Scientist: The target is immunity protein 50 of a polymorphic toxin system from Chitinophaga, possibly just one domain of it: MLYIDKNEGLINYLSGKYSLISSKLYRMDIYNDAKSDLIVDLYFELLYTPVNSRIKLTFTEIEEYSFYHHRSNYFYNVERLKFLRKDNFMYLSIDPYDEDQNISIEDRDFILSKNVEGYFI

The starting binder is a nanobody: QVQLVESGGGLVQAGGSLRLSCAVSGRISSIRIIGWFRQAPGKEREFVAGIRWSAGIAYVADSAKGRFTISRDNAKNSVYLQMDSLKPEDTALYYCAAYVGPGGGIRVTASSWDYWGQGTQVTVSS

Structure prediction before any mutation:
């Protein structure tokens, strides 16, 4: 794994060449660390980068997450994205309600946490 | 069980301001979001603003964006709706509501919210 950045630095890095738009979410891990703290890892494959095409995001100090799947839906091409900082929280939605770069109460498939780190894998 | 009590409604001239309060009691630890809805005569309840109880992240509906601000005071277990630049179309019965629902996304339809206050009337005269 190659460390990319964390928090706002990570958000800025993934706002350019390595955007998560048009990526595929192919794996999600939800688990506890050795201190019983909740961790969520999201794994993305990028369509437009032939080198370093796979990114892991690790979320810690999680406030809330919500992901919903129904068998009639495919898991998961990311067509719209919100990845932003609000106050001391990092926020990712991969099924946002709109394309406005503000958190919407109707955004779906989201994680709200105080920390997120990114890795090439 | 969660209990919600609104206050601060009244009559105000267009362009004026009001501050609504919602006192929250009961099983507060279960609350995800406290929100404000309003119901004008002959209309359905509509979402106005909400705030995540723990994180303090606020949401404001497009009809109120730039004019209304939602905030909380955890020491007083209260949520506030500051309404500025009021218009006659803001006239409505305003309700405080709590969303405690398990898992999944949050919905702004009134039927999805679990606990409700009695409502406080806001009347904006021209």
């Amino acid at each position: 794994m190659l460390y990319i950045d964390k928090n706002e630095g990570l958000i800025n890095y993934l706002s350019g060449k390595y955007s998560l738009i048009s990526s595929k979410l192919y794996r999600m891990d939800i688990y506890n660390d050795a201190k019983s703290d909740l961790i969520v890892d999201l794994y993305f494959e990028l369509l437009y980068t032939p080198v370093n095409s796979r990114i892991k995001l690790t979320f810690t100090e999680i406030e809330e997450y919500s992901f919903y799947h129904h068998r009639s839906n495919y898991f998961y091409n990311v067509e719209r994205l919100k990845f932003l900082r609000k106050d001391n929280f990092m926020y990712l939605s991969i099924d946002p309600y709109d394309e406005d770069q503000n958190i919407s109460i109707e955004d779906r498939d989201f994680i709200l946490s105080k920390n997120v780190e990114g890795y090439f894998i | 069980q969660v209990q919600l009590v609104e206050s601060g409604g009244g009559l105000v001239q267009a362009g004026g301001s009001l501050r609504l309060s919602c006192a929250v009691s009961g099983r507060i630890s279960s609350i995800r979001i406290i929100g404000w809805f309003r119901q004008a005569p002959g209309k359905e309840r509509e979402f106005v603003a909400g705030i995540r109880w723990s994180a303090g992240i606020a949401y404001v509906a497009d009809s109120a964006k730039g004019r209304f601000t939602i905030s909380r005071d955890n020491a007083k277990n209260s949520v506030y709706l500051q309404m500025d630049s009021l218009k006659p179309e803001d006239t409505a019965l305003y309700y405080c509501a709590a969303y405690v629902g398990p898992g999944g996304g949050i919905r702004v339809t009134a039927s999805s919210w679990d606990y409700w206050g009695q409502g406080t009337q806001v009347t904006v005269s021209s």

How does it sit?

Colleague: Every structure and outcome here is computed, and no binding has been measured. Numbering runs sequentially along each chain, without an antibody scheme.

Along the target's strands, binder Arg32 in CDR1 and Arg52 in CDR2 form salt bridges with target Glu64. Also in CDR2, Ser54 hydrogen-bonds to target Glu63, Ala55 rests on target Glu63 and Phe89, and Ile57 on target Ile103 and Leu112. Binder Tyr59 lies across a target loop at Ile103, Ser104 and Ile105. That Ile105 also meets the binder's Ile33, framework Phe47 and CDR3 Ile106.

Scientist: In the first trial, with Ser54→Arg/Gly105→Pro/Ile106→Val, is predicted binding tightened or loosened?

Colleague: Tightened, by the look of it, so this becomes the best design so far. Arg54 turns a hydrogen bond with target Glu63 into a salt bridge. In CDR3, Pro105 rests against target Arg108 where glycine only grazed target Ser66, and Val106 still covers target Ile105. Charge pairing and a stiffer loop may both help, but their shares can't be separated.

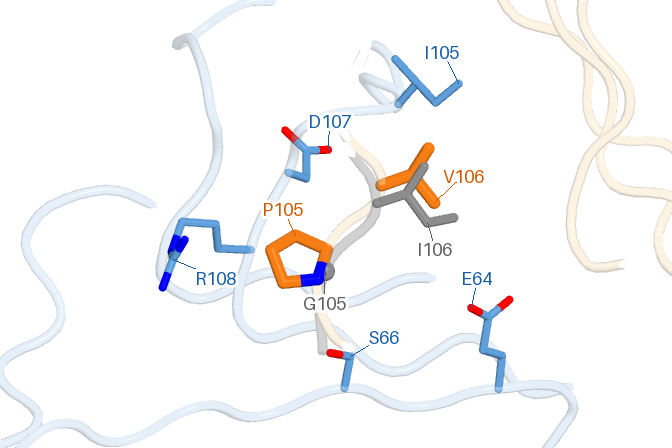
Ile106→Val and Gly105→Pro near target Ser66, Ile105 and Arg108, with old side chains gray, new ones orange and target residues blue. In every panel, a dashed line is a polar contact in that particular model; a bond that most other predictions lack is treated as absent in the text.

Scientist: Would Arg32→Lys/Tyr59→Leu/Pro105→Leu be a gain or a loss?

Colleague: A predicted loss. Lys32 keeps the charge but not the salt bridge to target Glu64, perhaps for lack of reach. Leu59 holds target Ile105 but lets go of Ile103 and Ser104, and binder Leu105 gives up proline's contact with target Arg108.

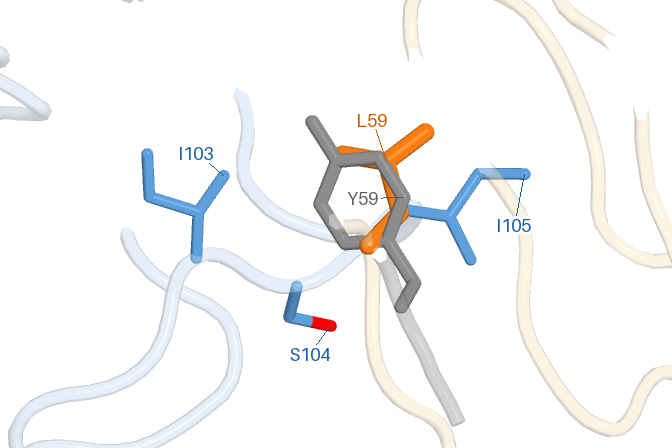
Tyr59→Leu beside target Ile103, Ser104 and Ile105.

Scientist: Can the Ile33→Val/Tyr59→Gly/Trp113→Tyr variant out-bind the best design so far?

Colleague: No, it is predicted to fall far short, with no reliable docking to inspect. Glycine removes the ring spanning the target loop, and valine shortens a side chain touching target Ile105, so lost packing is plausible. Binder Trp113, in CDR3, only brushed that residue.

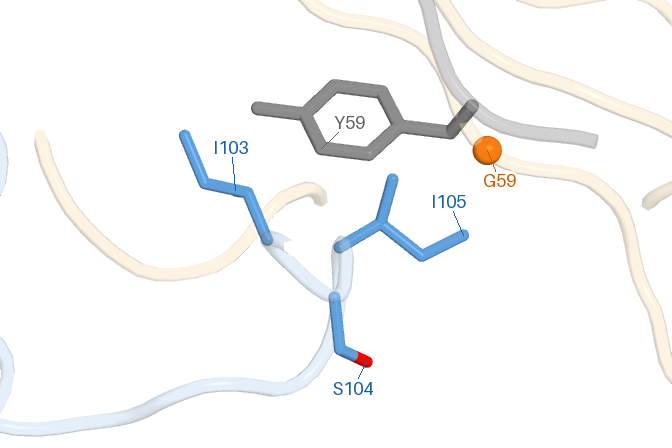
Tyr59→Gly with target Ile103, Ser104 and Ile105.

Scientist: Does Arg54→Lys/Tyr59→Ile/Gly104→Asp tighten or loosen binding?

Colleague: It loosens it greatly in the prediction, and the binder finds no convincing position. The substitutions disturb the arginine paired with target Glu63, the ring on the target loop and a CDR3 glycine near target Ser66. Which matters most is unclear.

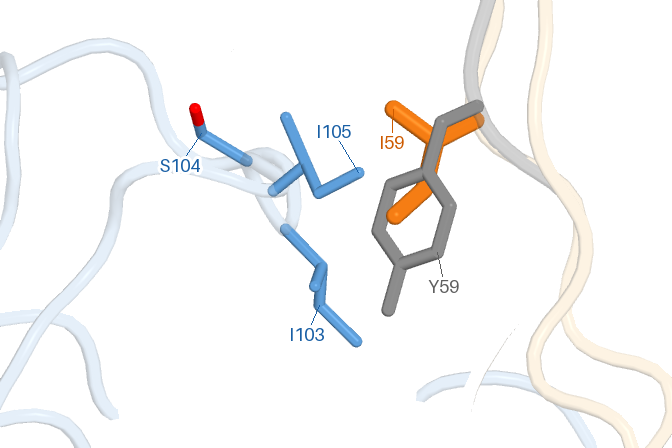
Tyr59→Ile next to target Ile103, Ser104 and Ile105.

Scientist: Is Ile33→Glu/Arg54→Ser/Ile57→Thr a gain or a loss?

Colleague: A large predicted loss, without a trustworthy pose. Glutamate puts a charge where isoleucine met the nonpolar target Ile105, and serine cannot form a salt bridge with target Glu63. Threonine probably offers less to target Phe89, Ile103 and Leu112, which Ile57 covers in the best design so far.

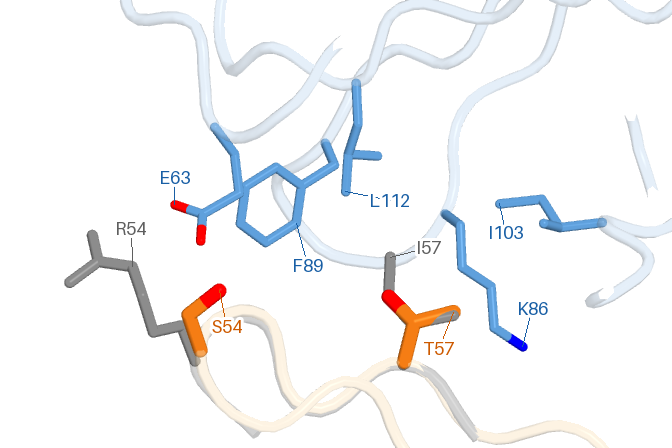
Ile57→Thr and Arg54→Ser, with the variant laid onto the earlier design's pose, near target Glu63, Phe89, Ile103 and Leu112.

Scientist: Can Ile33→Leu/Tyr59→Ala/Gly104→Pro beat the best design so far?

Colleague: No, its computed binding is weaker. Leu33 preserves the contact with target Ile105, and Pro104, like glycine, hardly meets target Ser66. Ala59, however, reaches only target Ser104, leaving the flanking isoleucines. Binder Asp62 also approaches target Asp98 and Asp100, which may repel it.

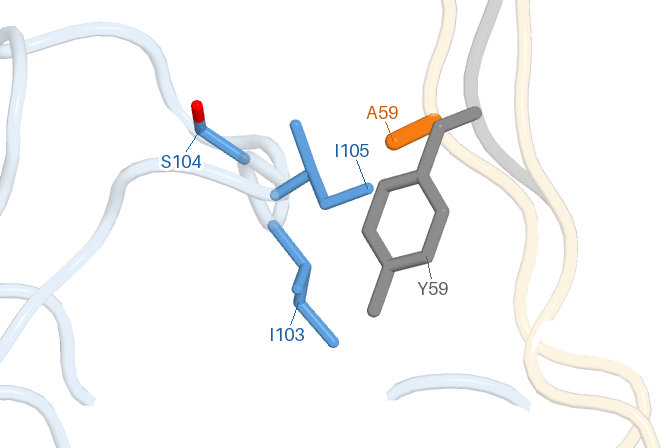
Tyr59→Ala against target Ile103, Ser104 and Ile105.

Scientist: With Arg52→Leu/Ile57→Trp/Tyr59→Val, is binding tighter or looser?

Colleague: Much looser, the prediction suggests, and the placement is uncertain. Leucine cannot replace Arg52's salt bridge to target Glu64. Tryptophan adds bulk by target Phe89, while valine offers the target loop less surface than tyrosine. Any of these could contribute.

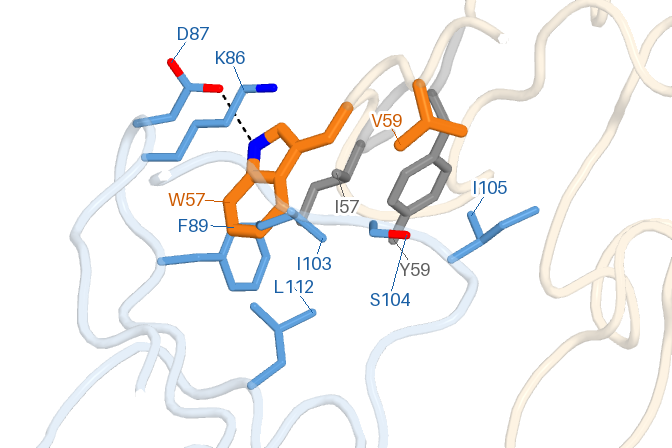
Ile57→Trp and Tyr59→Val among target Phe89, Ile103, Ser104, Ile105 and Leu112.

Scientist: Would Ile33→Phe/Tyr59→Leu/Gly103→Ser bring a gain or a loss?

Colleague: A heavy predicted loss, with no dependable pose. Binder Ile33 and Tyr59 both lay on target Ile105, while binder Gly103 just skimmed target Ser66. An earlier Leu59 variant still docked, so that substitution alone may not explain the size of the drop.

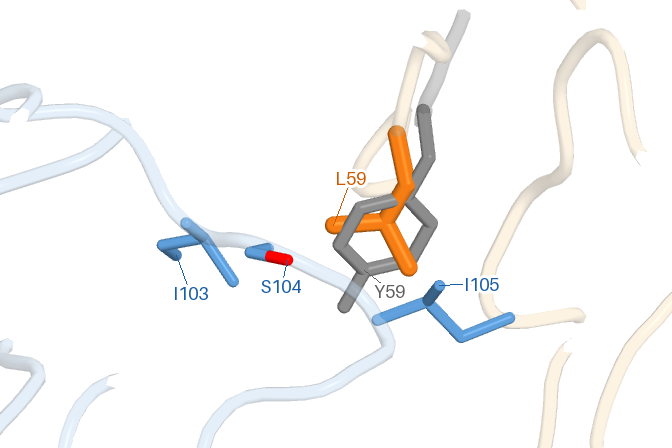
Tyr59→Leu alongside target Ile103, Ser104 and Ile105.

Scientist: Can Arg54→Asn/Gly103→Thr/Val106→Tyr outdo the best design so far?

Colleague: No, it is expected to fall short. Binder Thr103 gains a hydrogen bond to target Glu64 and packs against target Ser66. But Asn54 offers target Glu63 a neutral hydrogen bond in place of the salt bridge, and binder Tyr106 leaves target Ile105 for Glu106. The new contacts apparently don't repay those losses.

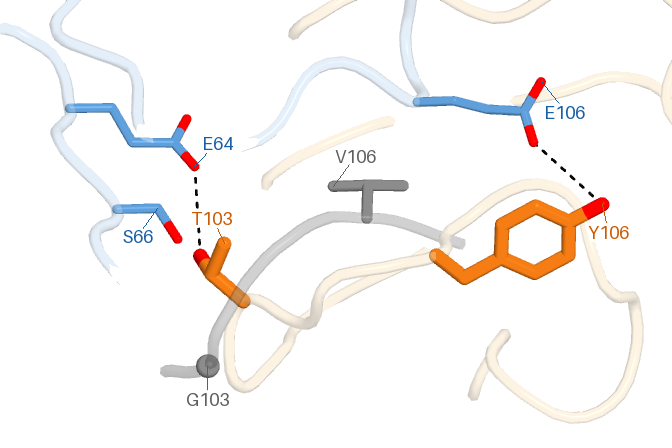
Val106→Tyr and Gly103→Thr, with the old binder laid onto the new pose, near target Glu64, Ser66 and Glu106.

Scientist: Is binding tightened or loosened by Arg32→Lys/Tyr59→Ile/Pro105→Asp?

Colleague: Sharply loosened, as modelled, and no pose is credible. The arginine bridging to target Glu64, the ring on the target loop and the proline against target Arg108 all go. Aspartate might in principle pair with that Arg108, but nothing shows it doing so.

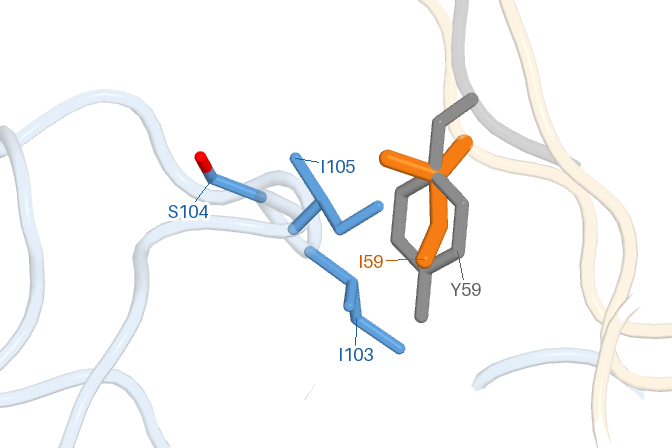
Tyr59→Ile facing target Ile103, Ser104 and Ile105.

Scientist: Would Ile33→Phe/Ala55→Ile/Val108→Ala be a gain or a loss?

Colleague: A large predicted gain, making this the best design so far. Ile55 lies against target Glu63 as well as Phe89, where alanine was touching only Phe89, so it may fill that patch better. Binder Ala108 swaps valine's packing on target Glu106 for a backbone hydrogen bond, perhaps because a smaller side chain lets the loops approach. Phe33 gives up target Ile105 and finds no lasting partner.

Neighbors adjust too: binder Ile57 moves from target Ile103 and Leu112 toward Lys86 and Asp87, and binder Arg52 picks up that Leu112. No single substitution can take the credit.

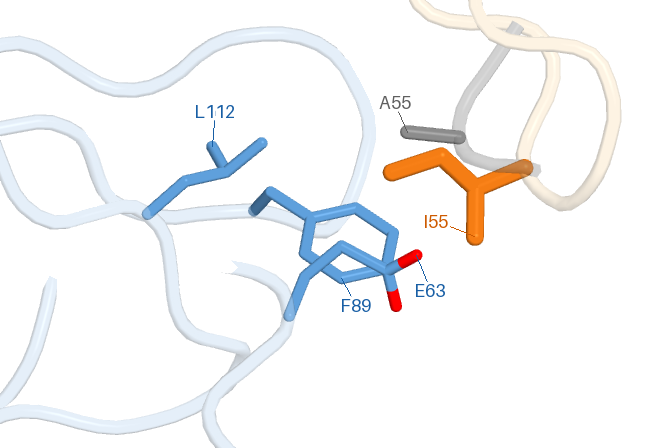
Ala55→Ile beside target Glu63, Phe89 and Leu112.

Scientist: Can Arg32→Gly/Tyr59→Leu/Arg107→Ile out-bind this new design?

Colleague: No, it is predicted to trail badly, and its docking is unresolved. Glycine removes a salt bridge to target Glu64, and tyrosine's ring is gone. Binder Arg107 sits near the like-charged target Arg108, but it also hydrogen-bonds to the backbone of target Ile105 and Asp107, which an isoleucine side chain cannot do.

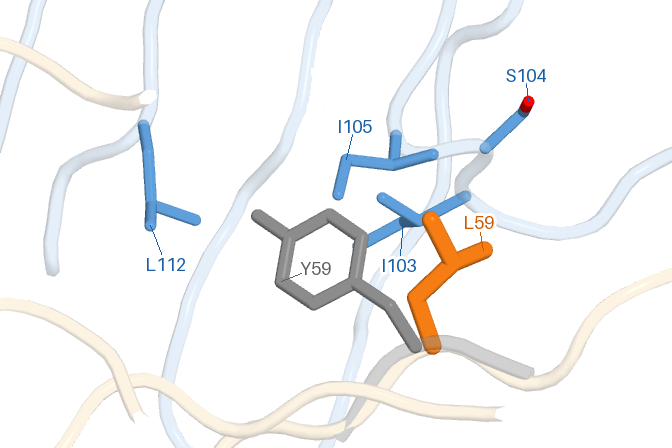
Tyr59→Leu, with the variant laid onto the earlier design's pose, near target Ile103, Ser104, Ile105 and Leu112.

Scientist: With Arg54→Met/Gly56→His/Ile57→His, does binding tighten or loosen?

Colleague: It is predicted to loosen a great deal, with no clear pose. Methionine has length but no charge for target Glu63. The histidines may crowd CDR2, where Gly56 grazed target Asp87 and Ile57 fitted against target Lys86, Asp87 and Phe89.

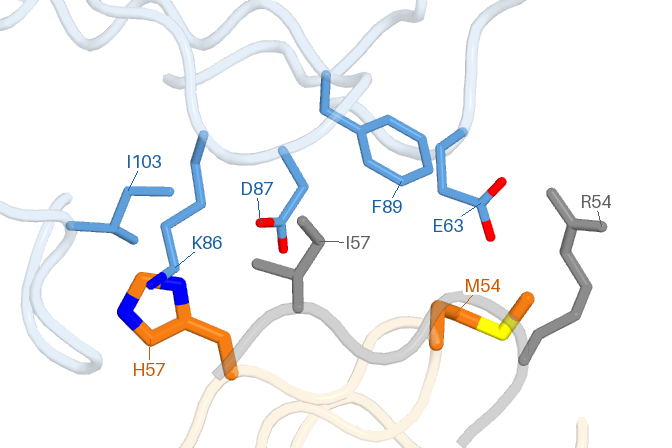
Ile57→His and Arg54→Met near target Glu63, Lys86, Asp87 and Phe89.

Scientist: Is Arg54→Ser/Ile55→Ser/Trp113→Phe a gain or a loss?

Colleague: A large computed loss. Ser54 trades the salt bridge with target Glu63 for a hydrogen bond, and Ser55 leaves that glutamate, keeping only target Phe89. Phe113 makes no consistent contact, though tryptophan made little. The weaker hold around target Glu63 is a plausible cause.

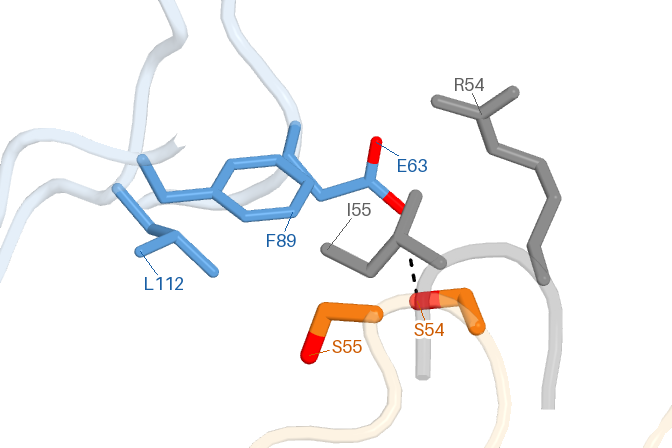
Ile55→Ser and Arg54→Ser by target Glu63, Phe89 and Leu112.

Scientist: Can Phe33→Ile/Ile55→Ala/Ala58→Thr surpass the best design so far?

Colleague: No, it falls far short in the prediction, and the contacts hardly explain why. Ala55 still meets target Glu63 and Phe89, position 33 has no stable partner either way, and position 58 still only skims target Lys86. Binder Ile57 does lose target Asp87. The larger side chains at 33 or 55 may supply useful bulk, since keeping Ala108 doesn't preserve the gain.

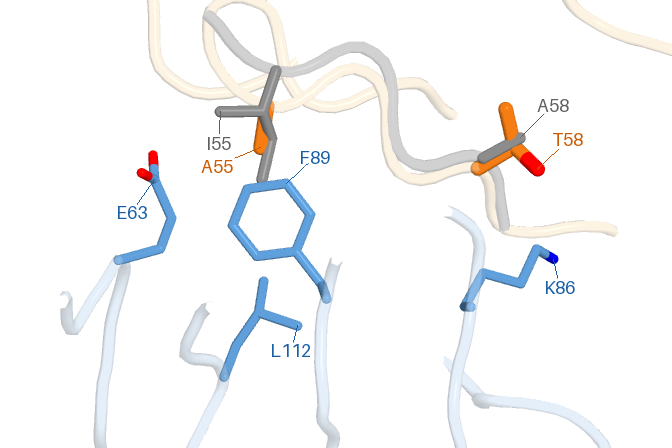
Ile55→Ala and Ala58→Thr near target Glu63, Lys86 and Phe89.

Scientist: Does Arg52→Tyr/Tyr59→Met/Pro105→Arg tighten or loosen binding?

Colleague: It loosens it, going by the prediction. Tyr52 keeps target Leu112 and packs on target Glu63 and Glu64, but only hydrogen-bonds to the latter, while binder Arg107 takes up a salt bridge there. Met59 holds target Ile103 and Ile105 but misses Ser104. Binder Arg105 loses the packing that proline has on target Ser66 and Phe110 in the best design so far.

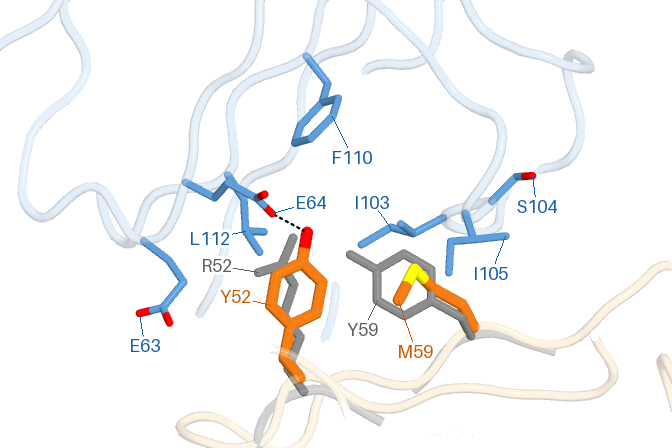
Arg52→Tyr and Tyr59→Met among target Glu63, Glu64, Ile103, Ile105 and Leu112.

Scientist: Would Arg52→Lys/Ile57→Trp/Arg107→Asn be a gain or a loss?

Colleague: A large predicted loss. Lys52 keeps the salt bridge to target Glu64 but leaves target Leu112. Trp57 spreads onto target Ile103 and Leu112, and binder Asn107 contacts target Glu106 instead of the backbone on either side. The pose shifts, and framework Lys65 loses its salt bridge to target Asp100. The broader tryptophan contact may come at a cost to the overall fit.

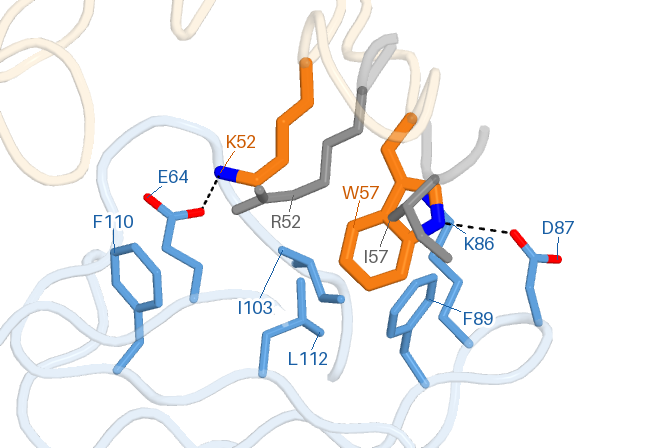
Ile57→Trp and Arg52→Lys among target Glu64, Lys86, Asp87, Phe89, Ile103 and Leu112.

Scientist: Can Arg54→Ser/Val106→Ile/Ala108→Val out-bind the best design so far?

Colleague: No, it is modelled as far weaker. Ser54 scarcely reaches target Glu63, while binder Ile106 covers target Ile105 as valine did. Binder Val108 packs on target Ile105 and Glu106 but lacks alanine's backbone hydrogen bond, and binder Arg107 loses its bond to target Asp107. The lost polar contacts seem to outweigh the added packing.

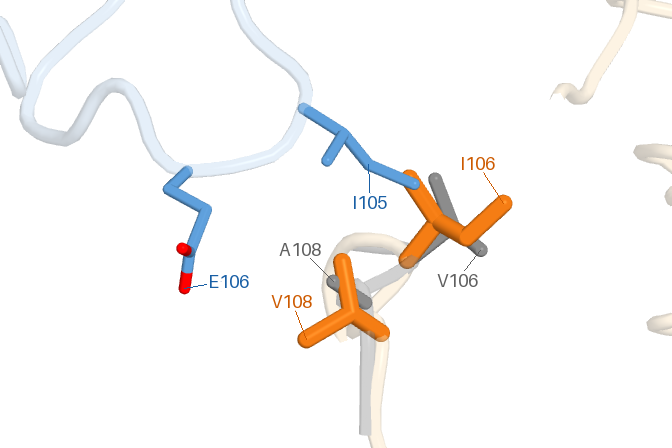
Ala108→Val and Val106→Ile against target Ile105 and Glu106.

Scientist: Which design comes out best overall?

Colleague: The one carrying Ile33→Phe/Ser54→Arg/Ala55→Ile/Gly105→Pro/Ile106→Val/Val108→Ala. It is predicted to bind far better than the start, with moderate confidence in its interface.

Its sequence is: QVQLVESGGGLVQAGGSLRLSCAVSGRISSIRFIGWFRQAPGKEREFVAGIRWRIGIAYVADSAKGRFTISRDNAKNSVYLQMDSLKPEDTALYYCAAYVGPGGPVRATASSWDYWGQGTQVTVSS

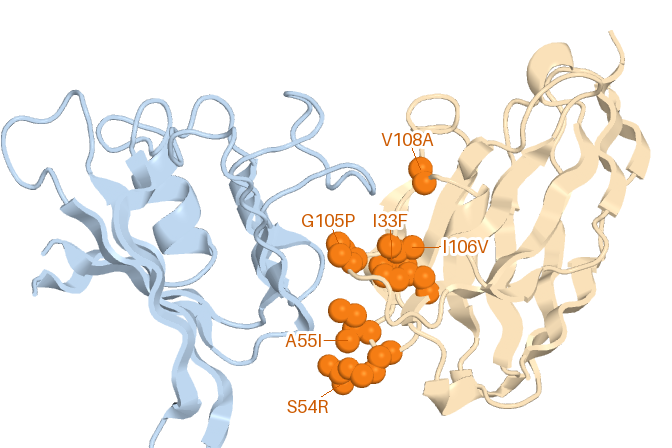
The whole final complex, with the target pale blue, the binder pale orange and side chains that differ from the start as orange spheres.

Scientist: So what does this target want from a binder?

Colleague: Substitutions always came in groups, so each preference is an inference. The predictions favor arginines at binder positions 32 and 52 for target Glu64, and at 54 for target Glu63. They favor isoleucines at 55 and 57 around target Phe89, and Tyr59 across the target's Ile103 to Ile105, with binder Phe47 and Val106 also covering that Ile105. In CDR3, they favor Pro105 against target Ser66 and Phe110, Arg107 bonding to the target loop's backbone, and a small Ala108 whose backbone bonds to target Glu106. Binder Phe33 belongs to the favored set, though its role is unexplained.

They argue against replacing Tyr59 with smaller or nonaromatic residues, exchanging those arginines even for lysine, shrinking Ile55, or putting polar or bulky side chains at 57, since every variant with such a change is predicted to bind less well.